# Side-chain recognition between a minibinder and a Comamonadaceae hemagglutinin

The target is a hemagglutinin from Comamonadaceae, possibly a single domain of it: MPQSDLRQAYEAAVAALGDEVAAMLADGASEEQAARLAVARRNLLKQQWRDHTPPEVLARIEARSLAQYGHVLGPTVEQLRAAGKSWREILRSAAKPGGGPGHW

The starting design is a 93-residue minibinder: SSEEEIRRLVSRVLKAARGEAYGESMPEVLRETIKEIAKFSKEELYMFLIKLGSELQRIIRTSSDPETVKRAKKILRVMLKAYVNISEKKTSQ

In silico complex, binder last:
Amino acid sequence: MPQSDLRQAYEAAVAALGDEVAAMLADGASEEQAARLAVARRNLLKQQWRDHTPPEVLARIEARSLAQYGHVLGPTVEQLRAAGKSWREILRSAAKPGGGPGHW
Amino acid sequence: SSEEEIRRLVSRVLKAARGEAYGESMPEVLRETIKEIAKFSKEELYMFLIKLGSELQRIIRTSSDPETVKRAKKILRVMLKAYVNISEKKTSQ
């Protein structure tokens, strides 16, 4: 798969996550519930694109995640909350386009 | 170990996605899995979700069997909802 097509697919998936969050909120979900889903979905998208990340770049991302969050899977909502982020801030960050695998 | 239990539960759910659940229906497998992961710590629950979800996304992306893809999509939706509900209940706010 050409690299530009992969980037485009990733950005489309992030945009679709934004739509999913908006639909959840319209359906009556709390900002907390939407944030929990958004963080999980964004971390899953990052894992999905690991197959296309050069090994030395992936190793740096995983080392940073391990140092920062204690695991290679990206942040939990608990860690983001402990860092002082509101549920609304977490929602915006999780659905924000242009973030790479290390985005948060 | 908790990592071994996570792998076992992930494998059980993936078999259901592939139509390989021997003697169990997909709803039964999911119901029992949700009961078991409700007992996990917050960290174990998160690790389970990410590992299972990553494998389901791979199936959805790569499988040539439309029924497997349909089951994987449904399982992912169900398990994400379960994760949200369980993790919210475990967390003091």

The site is largely helical. Target residues L37, A40 and L44 form a nonpolar strip among polar and charged neighbours, with E32, Q33 and R36 at one end and Q47, Q48 and D51 at the other. Alongside lie a loop, L73 to T76, and the helical residue E78. The binder meets this surface with helices 3 and 4.

All structures and outcomes here are computed, with no assay behind them. Each step makes one replacement in the binder and compares it with the reference, the best design so far.

## 1. I50->S

The takeaway for I50->S is that predicted binding deteriorates sharply. In the reference, I50 of helix 3 rests against the target's L44, Q47 and L73. The serine variant cannot be placed reliably on the target. A small hydroxyl side chain is probably a poor substitute for hydrocarbon between these leucines.

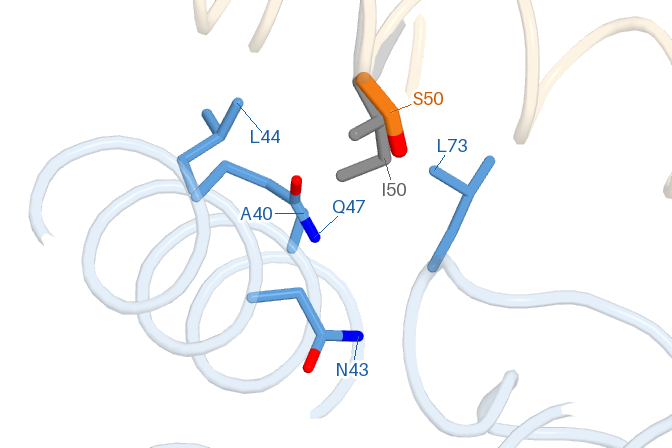
I50->S laid onto the reference pose, with the old side chain gray, the new one orange, and target residues A40, N43, L44, Q47 and L73 blue. Each close-up shows one of several predicted models, with close polar atoms joined by dashes; the text goes by what most predictions agree on, which may be fewer bonds.

## 2. E88->N

The verdict on E88->N is greatly reduced binding in the prediction. E88, on helix 4, lies against the target's like-charged E32 and hydrogen-bonds to Q33. Asparagine removes the charge, yet no dependable complex emerges. Its shorter side chain may fail to reach Q33, a cost that could outweigh any relief from repulsion.

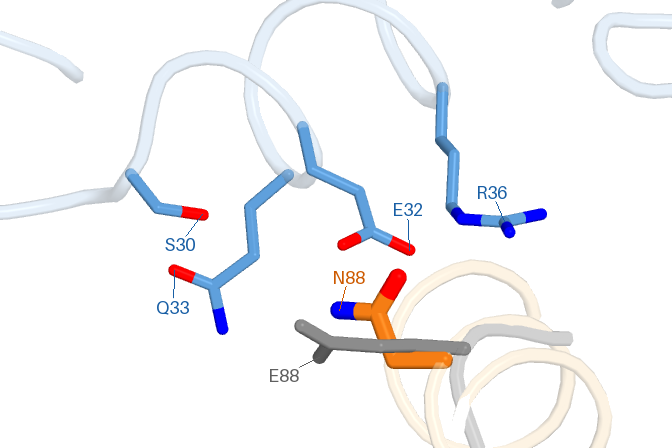
E88->N laid onto the reference pose, near target residues S30, E32, Q33 and R36.

## 3. E43->Y

When it comes to E43->Y, modelled binding gets much worse. E43, early in helix 3, has no consistent partner on the target, and the tyrosine variant has no trustworthy placement. The contacts do not explain this loss.

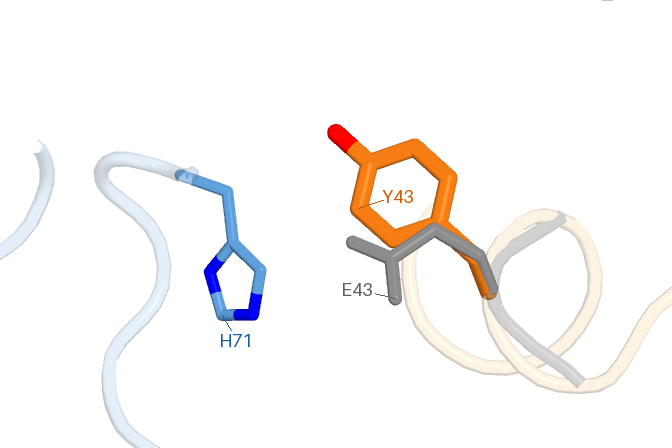
E43->Y superimposed on the reference pose, with target residue H71.

## 4. Q57->I

For Q57->I, the takeaway is a steep fall in expected binding. Q57, on helix 3, lies against the target's L44 and Q48 and hydrogen-bonds to the L44 backbone. The variant's position is uncertain, but an isoleucine side chain cannot make that bond, which is a plausible cause.

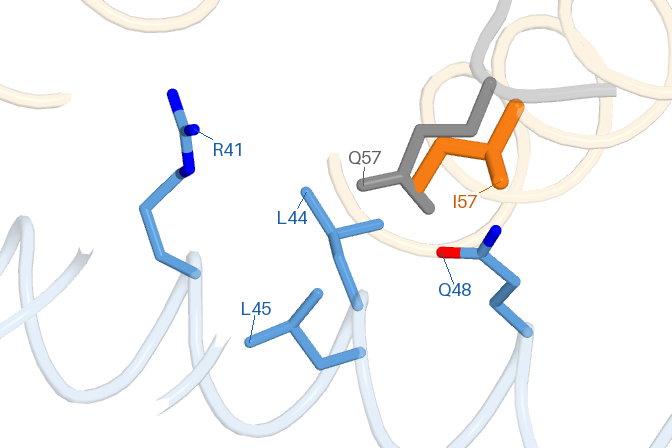
Q57->I with target residues R41, L44, L45 and Q48.

## 5. L80->F

The verdict on L80->F is much weaker predicted binding. L80 of helix 4 leans on the target's R41, whose side chain offers a hydrocarbon stretch as well as a charge. Phenylalanine keeps the nonpolar character but yields no well-defined complex, suggesting that its rigid ring is too bulky here.

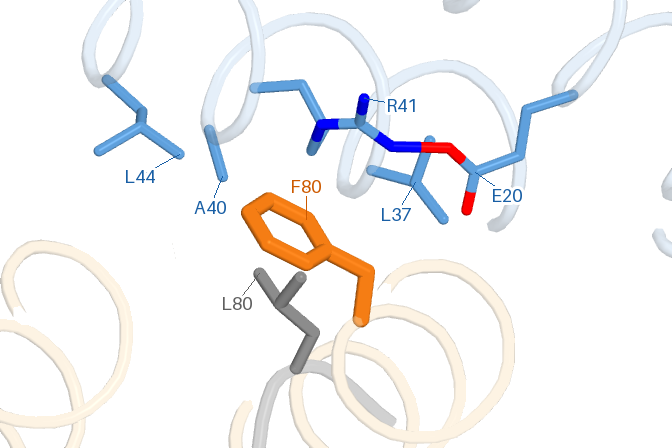
L80->F with target residues E20, L37, A40, R41 and L44.

## 6. Y83->L

With Y83->L, computed binding gets far worse. Y83, on helix 4, covers the target's A40, and the leucine variant finds no reliable seat. Because alanine projects so little, the binder may need a long, broad side chain to fill the space above it. The starting design is still the reference.

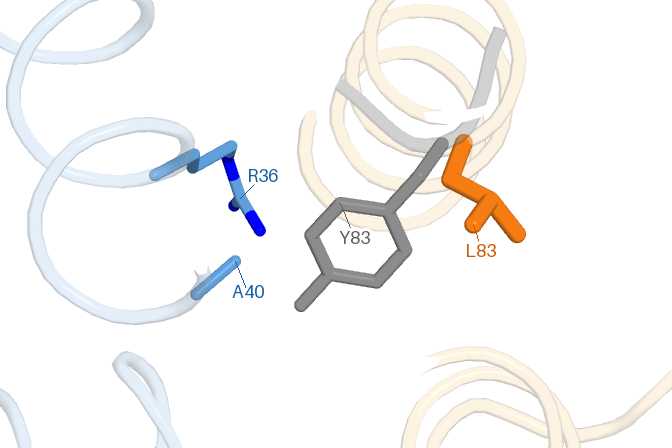
Y83->L laid onto the reference pose, beside target residues R36 and A40.

## 7. T91->S

The takeaway for T91->S is that predicted binding improves. Near the end of helix 4, threonine and serine both hydrogen-bond to the target's R36, so the bond survives the removal of a methyl group. Elsewhere, binder R61 loses its salt bridge to target D51. These contacts offer no clear reason for the gain. The S91 variant becomes the reference.

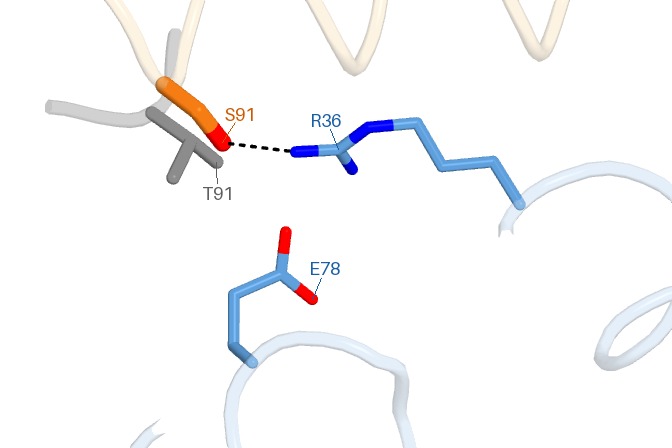
T91->S with target residues R36 and E78.

## 8. Q57->W

The verdict on Q57->W is a large loss of modelled binding. In the new reference, Q57 still touches target L44 and bonds to its backbone. Tryptophan leaves the binding geometry unresolved. Although it has a hydrogen-bond donor, its large ring probably cannot present it where glutamine does.

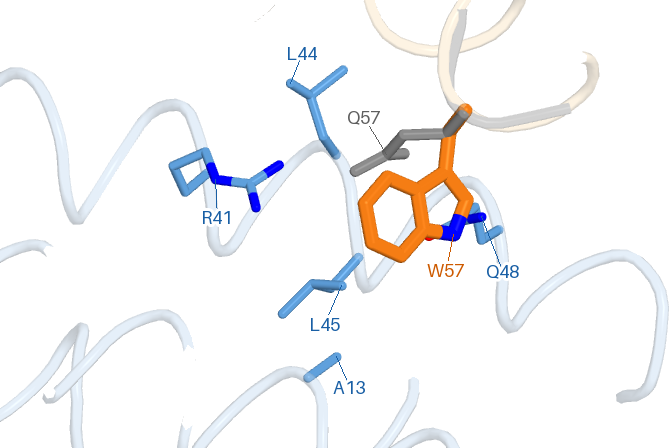
Q57->W superimposed on the reference pose, with target residues A13, R41, L44, L45 and Q48.

## 9. L76->I

When it comes to L76->I, binding is predicted to get much worse. L76 of helix 4 only grazes the target's R41 and L44, yet its isomer gives no dependable complex. Moving the branch closer to the backbone may disturb the helix or its packing within the binder.

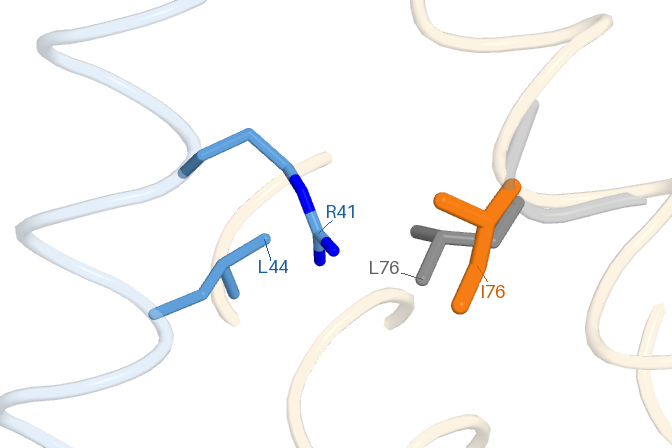
L76->I laid onto the reference pose, near target residues R41 and L44.

## 10. I50->S

For I50->S, now made alongside S91, the takeaway is again a severe drop in predicted binding. I50 contacts the target's L44 and L73 in this reference, and the serine variant cannot be positioned with any certainty. The same result in both backgrounds supports a need for nonpolar bulk here.

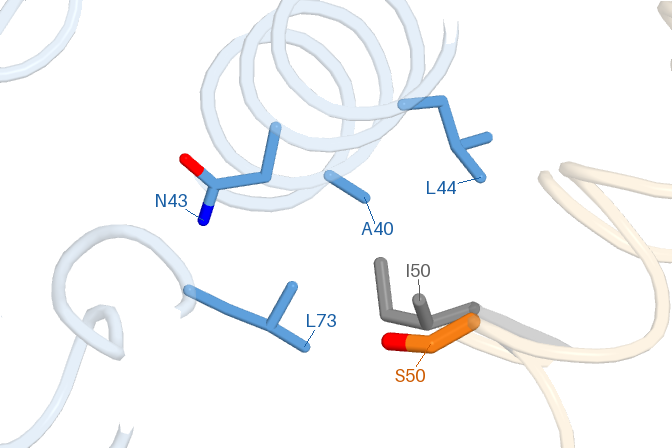
I50->S superimposed on the reference pose, with target residues A40, N43, L44 and L73.

## 11. Q57->F

The verdict on Q57->F is sharply reduced computed binding. Phenylalanine could in principle cover target L44, but it has no side-chain donor to replace glutamine's bond to that residue's backbone. No convincing arrangement results, so added nonpolar surface appears not to compensate.

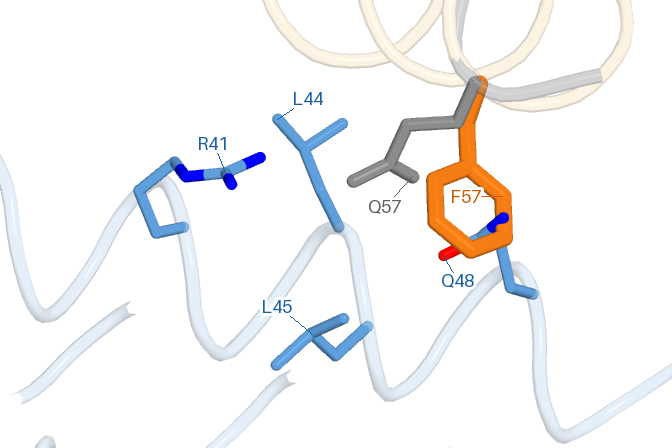
Q57->F laid onto the reference pose, with target residues R41, L44, L45 and Q48.

## 12. Q57->M

With Q57->M, expected binding gets far worse. Methionine is unbranched, flexible and close to glutamine in size, and still the complex is poorly defined. Bulk alone is therefore an unlikely explanation at this position. Isoleucine, tryptophan, phenylalanine and methionine all lack the amide that bonds to the backbone of target L44, which points to that group as the requirement.

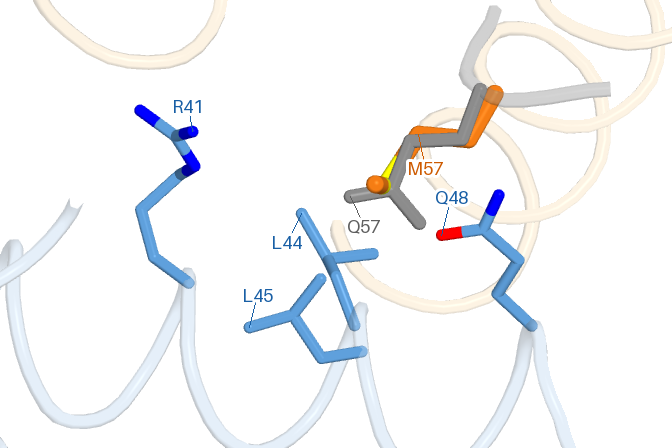
Q57->M with target residues R41, L44, L45 and Q48.

## 13. G53->D

The takeaway for G53->D is that modelled binding deteriorates greatly. G53 lies between I50 and Q57 on the same face of helix 3, in faint contact with target L44. The aspartate variant has no reliable placement. Its side chain probably crowds the leucine and brings a charge into a nonpolar gap.

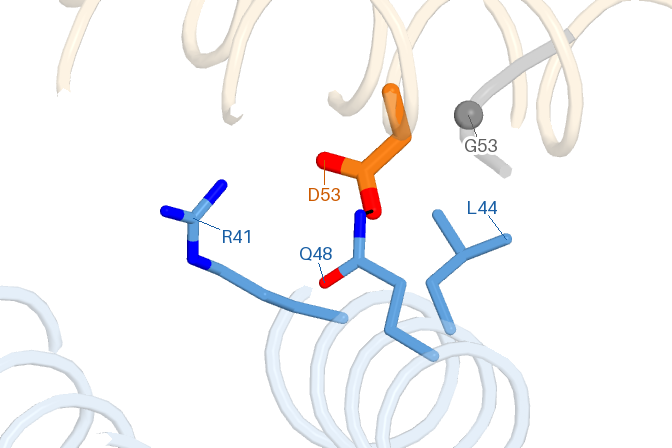
G53->D with target residues R41, L44 and Q48.

## 14. K42->P

The verdict on K42->P is greatly improved predicted binding. At the start of helix 3, lysine rests against the target's E78 without forming a salt bridge, and proline keeps the contact. Farther away, binder R58 gains a salt bridge to target D51, and binder S91 gains a hydrogen bond to target E32.

Proline is often well tolerated in the first turn of a helix, where its missing backbone NH costs little. It may steady helix 3 and subtly adjust how the binder sits, although the link to the distant contacts is an inference. The design with P42 and S91 becomes the reference.

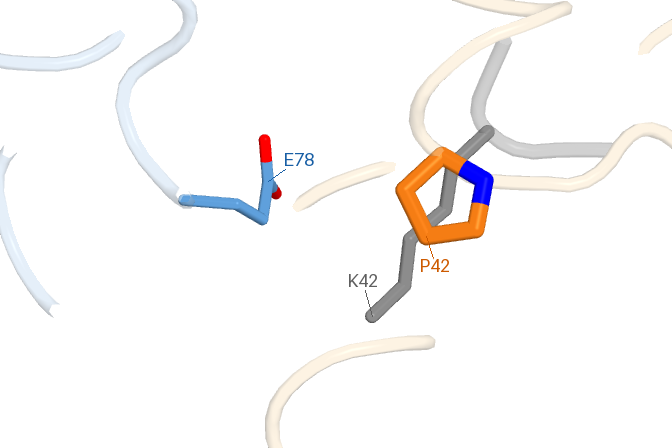
K42->P with target residue E78.

## 15. L76->V

When it comes to L76->V, computed binding gets much worse. Leucine brushes the target's R41 and L44, whereas the shorter valine keeps only the light contact with R41. Binder Q57 also loses its hydrogen bond to the L44 backbone. Valine and isoleucine both branch next to the backbone and both fare badly, suggesting that leucine's shape supports the neighbouring interface. L76 stays.

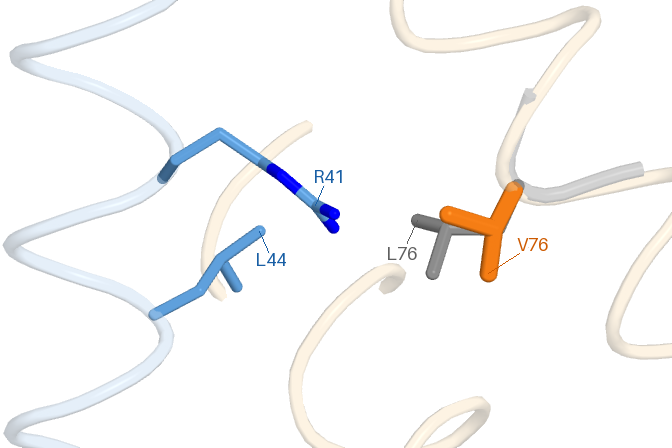
L76->V with target residues R41 and L44.

## 16. S87->N

For S87->N, the takeaway is a large decline in predicted binding. S87, on helix 4, sits against the target's R36 and hydrogen-bonds to it. Asparagine can also accept a hydrogen bond, but this variant cannot be placed with confidence. The close approach to R36 may leave too little room for an amide, and serine is retained.

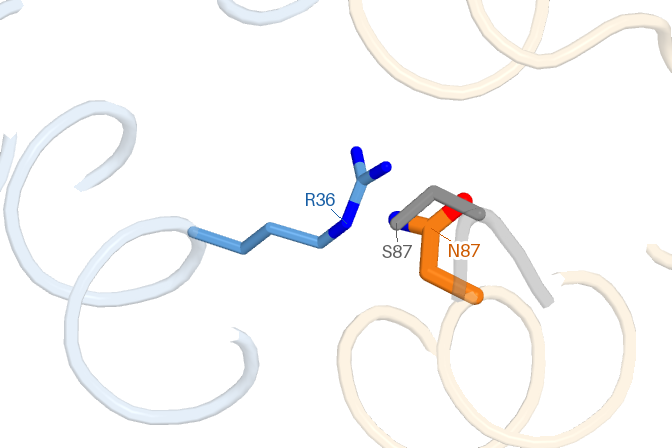
S87->N with target residue R36.

## The final design

The best design of the series is K42->P/T91->S, from step 14: SSEEEIRRLVSRVLKAARGEAYGESMPEVLRETIKEIAKFSPEELYMFLIKLGSELQRIIRTSSDPETVKRAKKILRVMLKAYVNISEKKSSQ

Its predicted binding is far better than that of the starting design, and its interface is modelled with confidence. In this complex, binder residues R58 and R61 both form salt bridges with target D51.

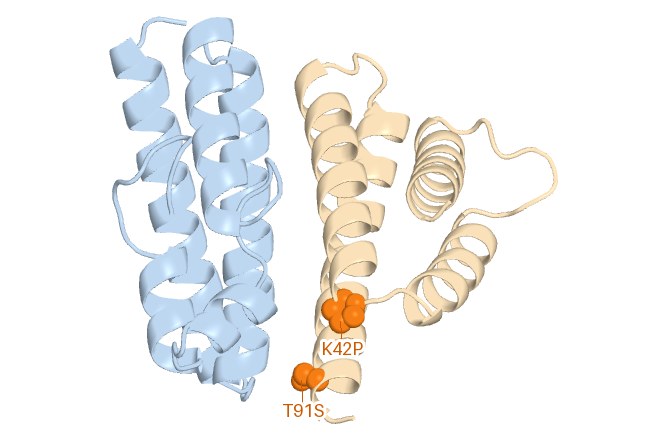
The whole final complex, with the target pale blue, the binder pale orange, and the side chains changed by K42->P/T91->S as orange spheres.

## What this target wants from a binder

On helix 3, the predictions favor a close fit around the target's L44: nonpolar bulk at binder position 50, glycine rather than aspartate at 53, and a glutamine at 57 that bonds to the target backbone. Proline is preferred to lysine at 42. Binder Y46 hydrogen-bonds to target N43 and the backbone of G74 and P75, while R58 and R61 complement target D51, though no replacement tests these binder residues.

On helix 4, they favor leucine at 76 and 80 near target R41, tyrosine at 83 over A40, small hydroxyl side chains at 87 and 91 for R36, and glutamate at 88 for Q33. Binder V84, also untested, supplies nonpolar contact with the target's Q33, R36 and L37.

The predictions argue against hydrophobic substitutes for Q57, smaller residues at 50, 83 or 88, larger ones at 53, 80 or 87, β-branched residues at 76, and tyrosine at 43. Most of these preferences rest on a single alternative. Positions 43, 53 and 76 also carry a broader caution: a binder residue that makes little contact with the target is not necessarily free to change.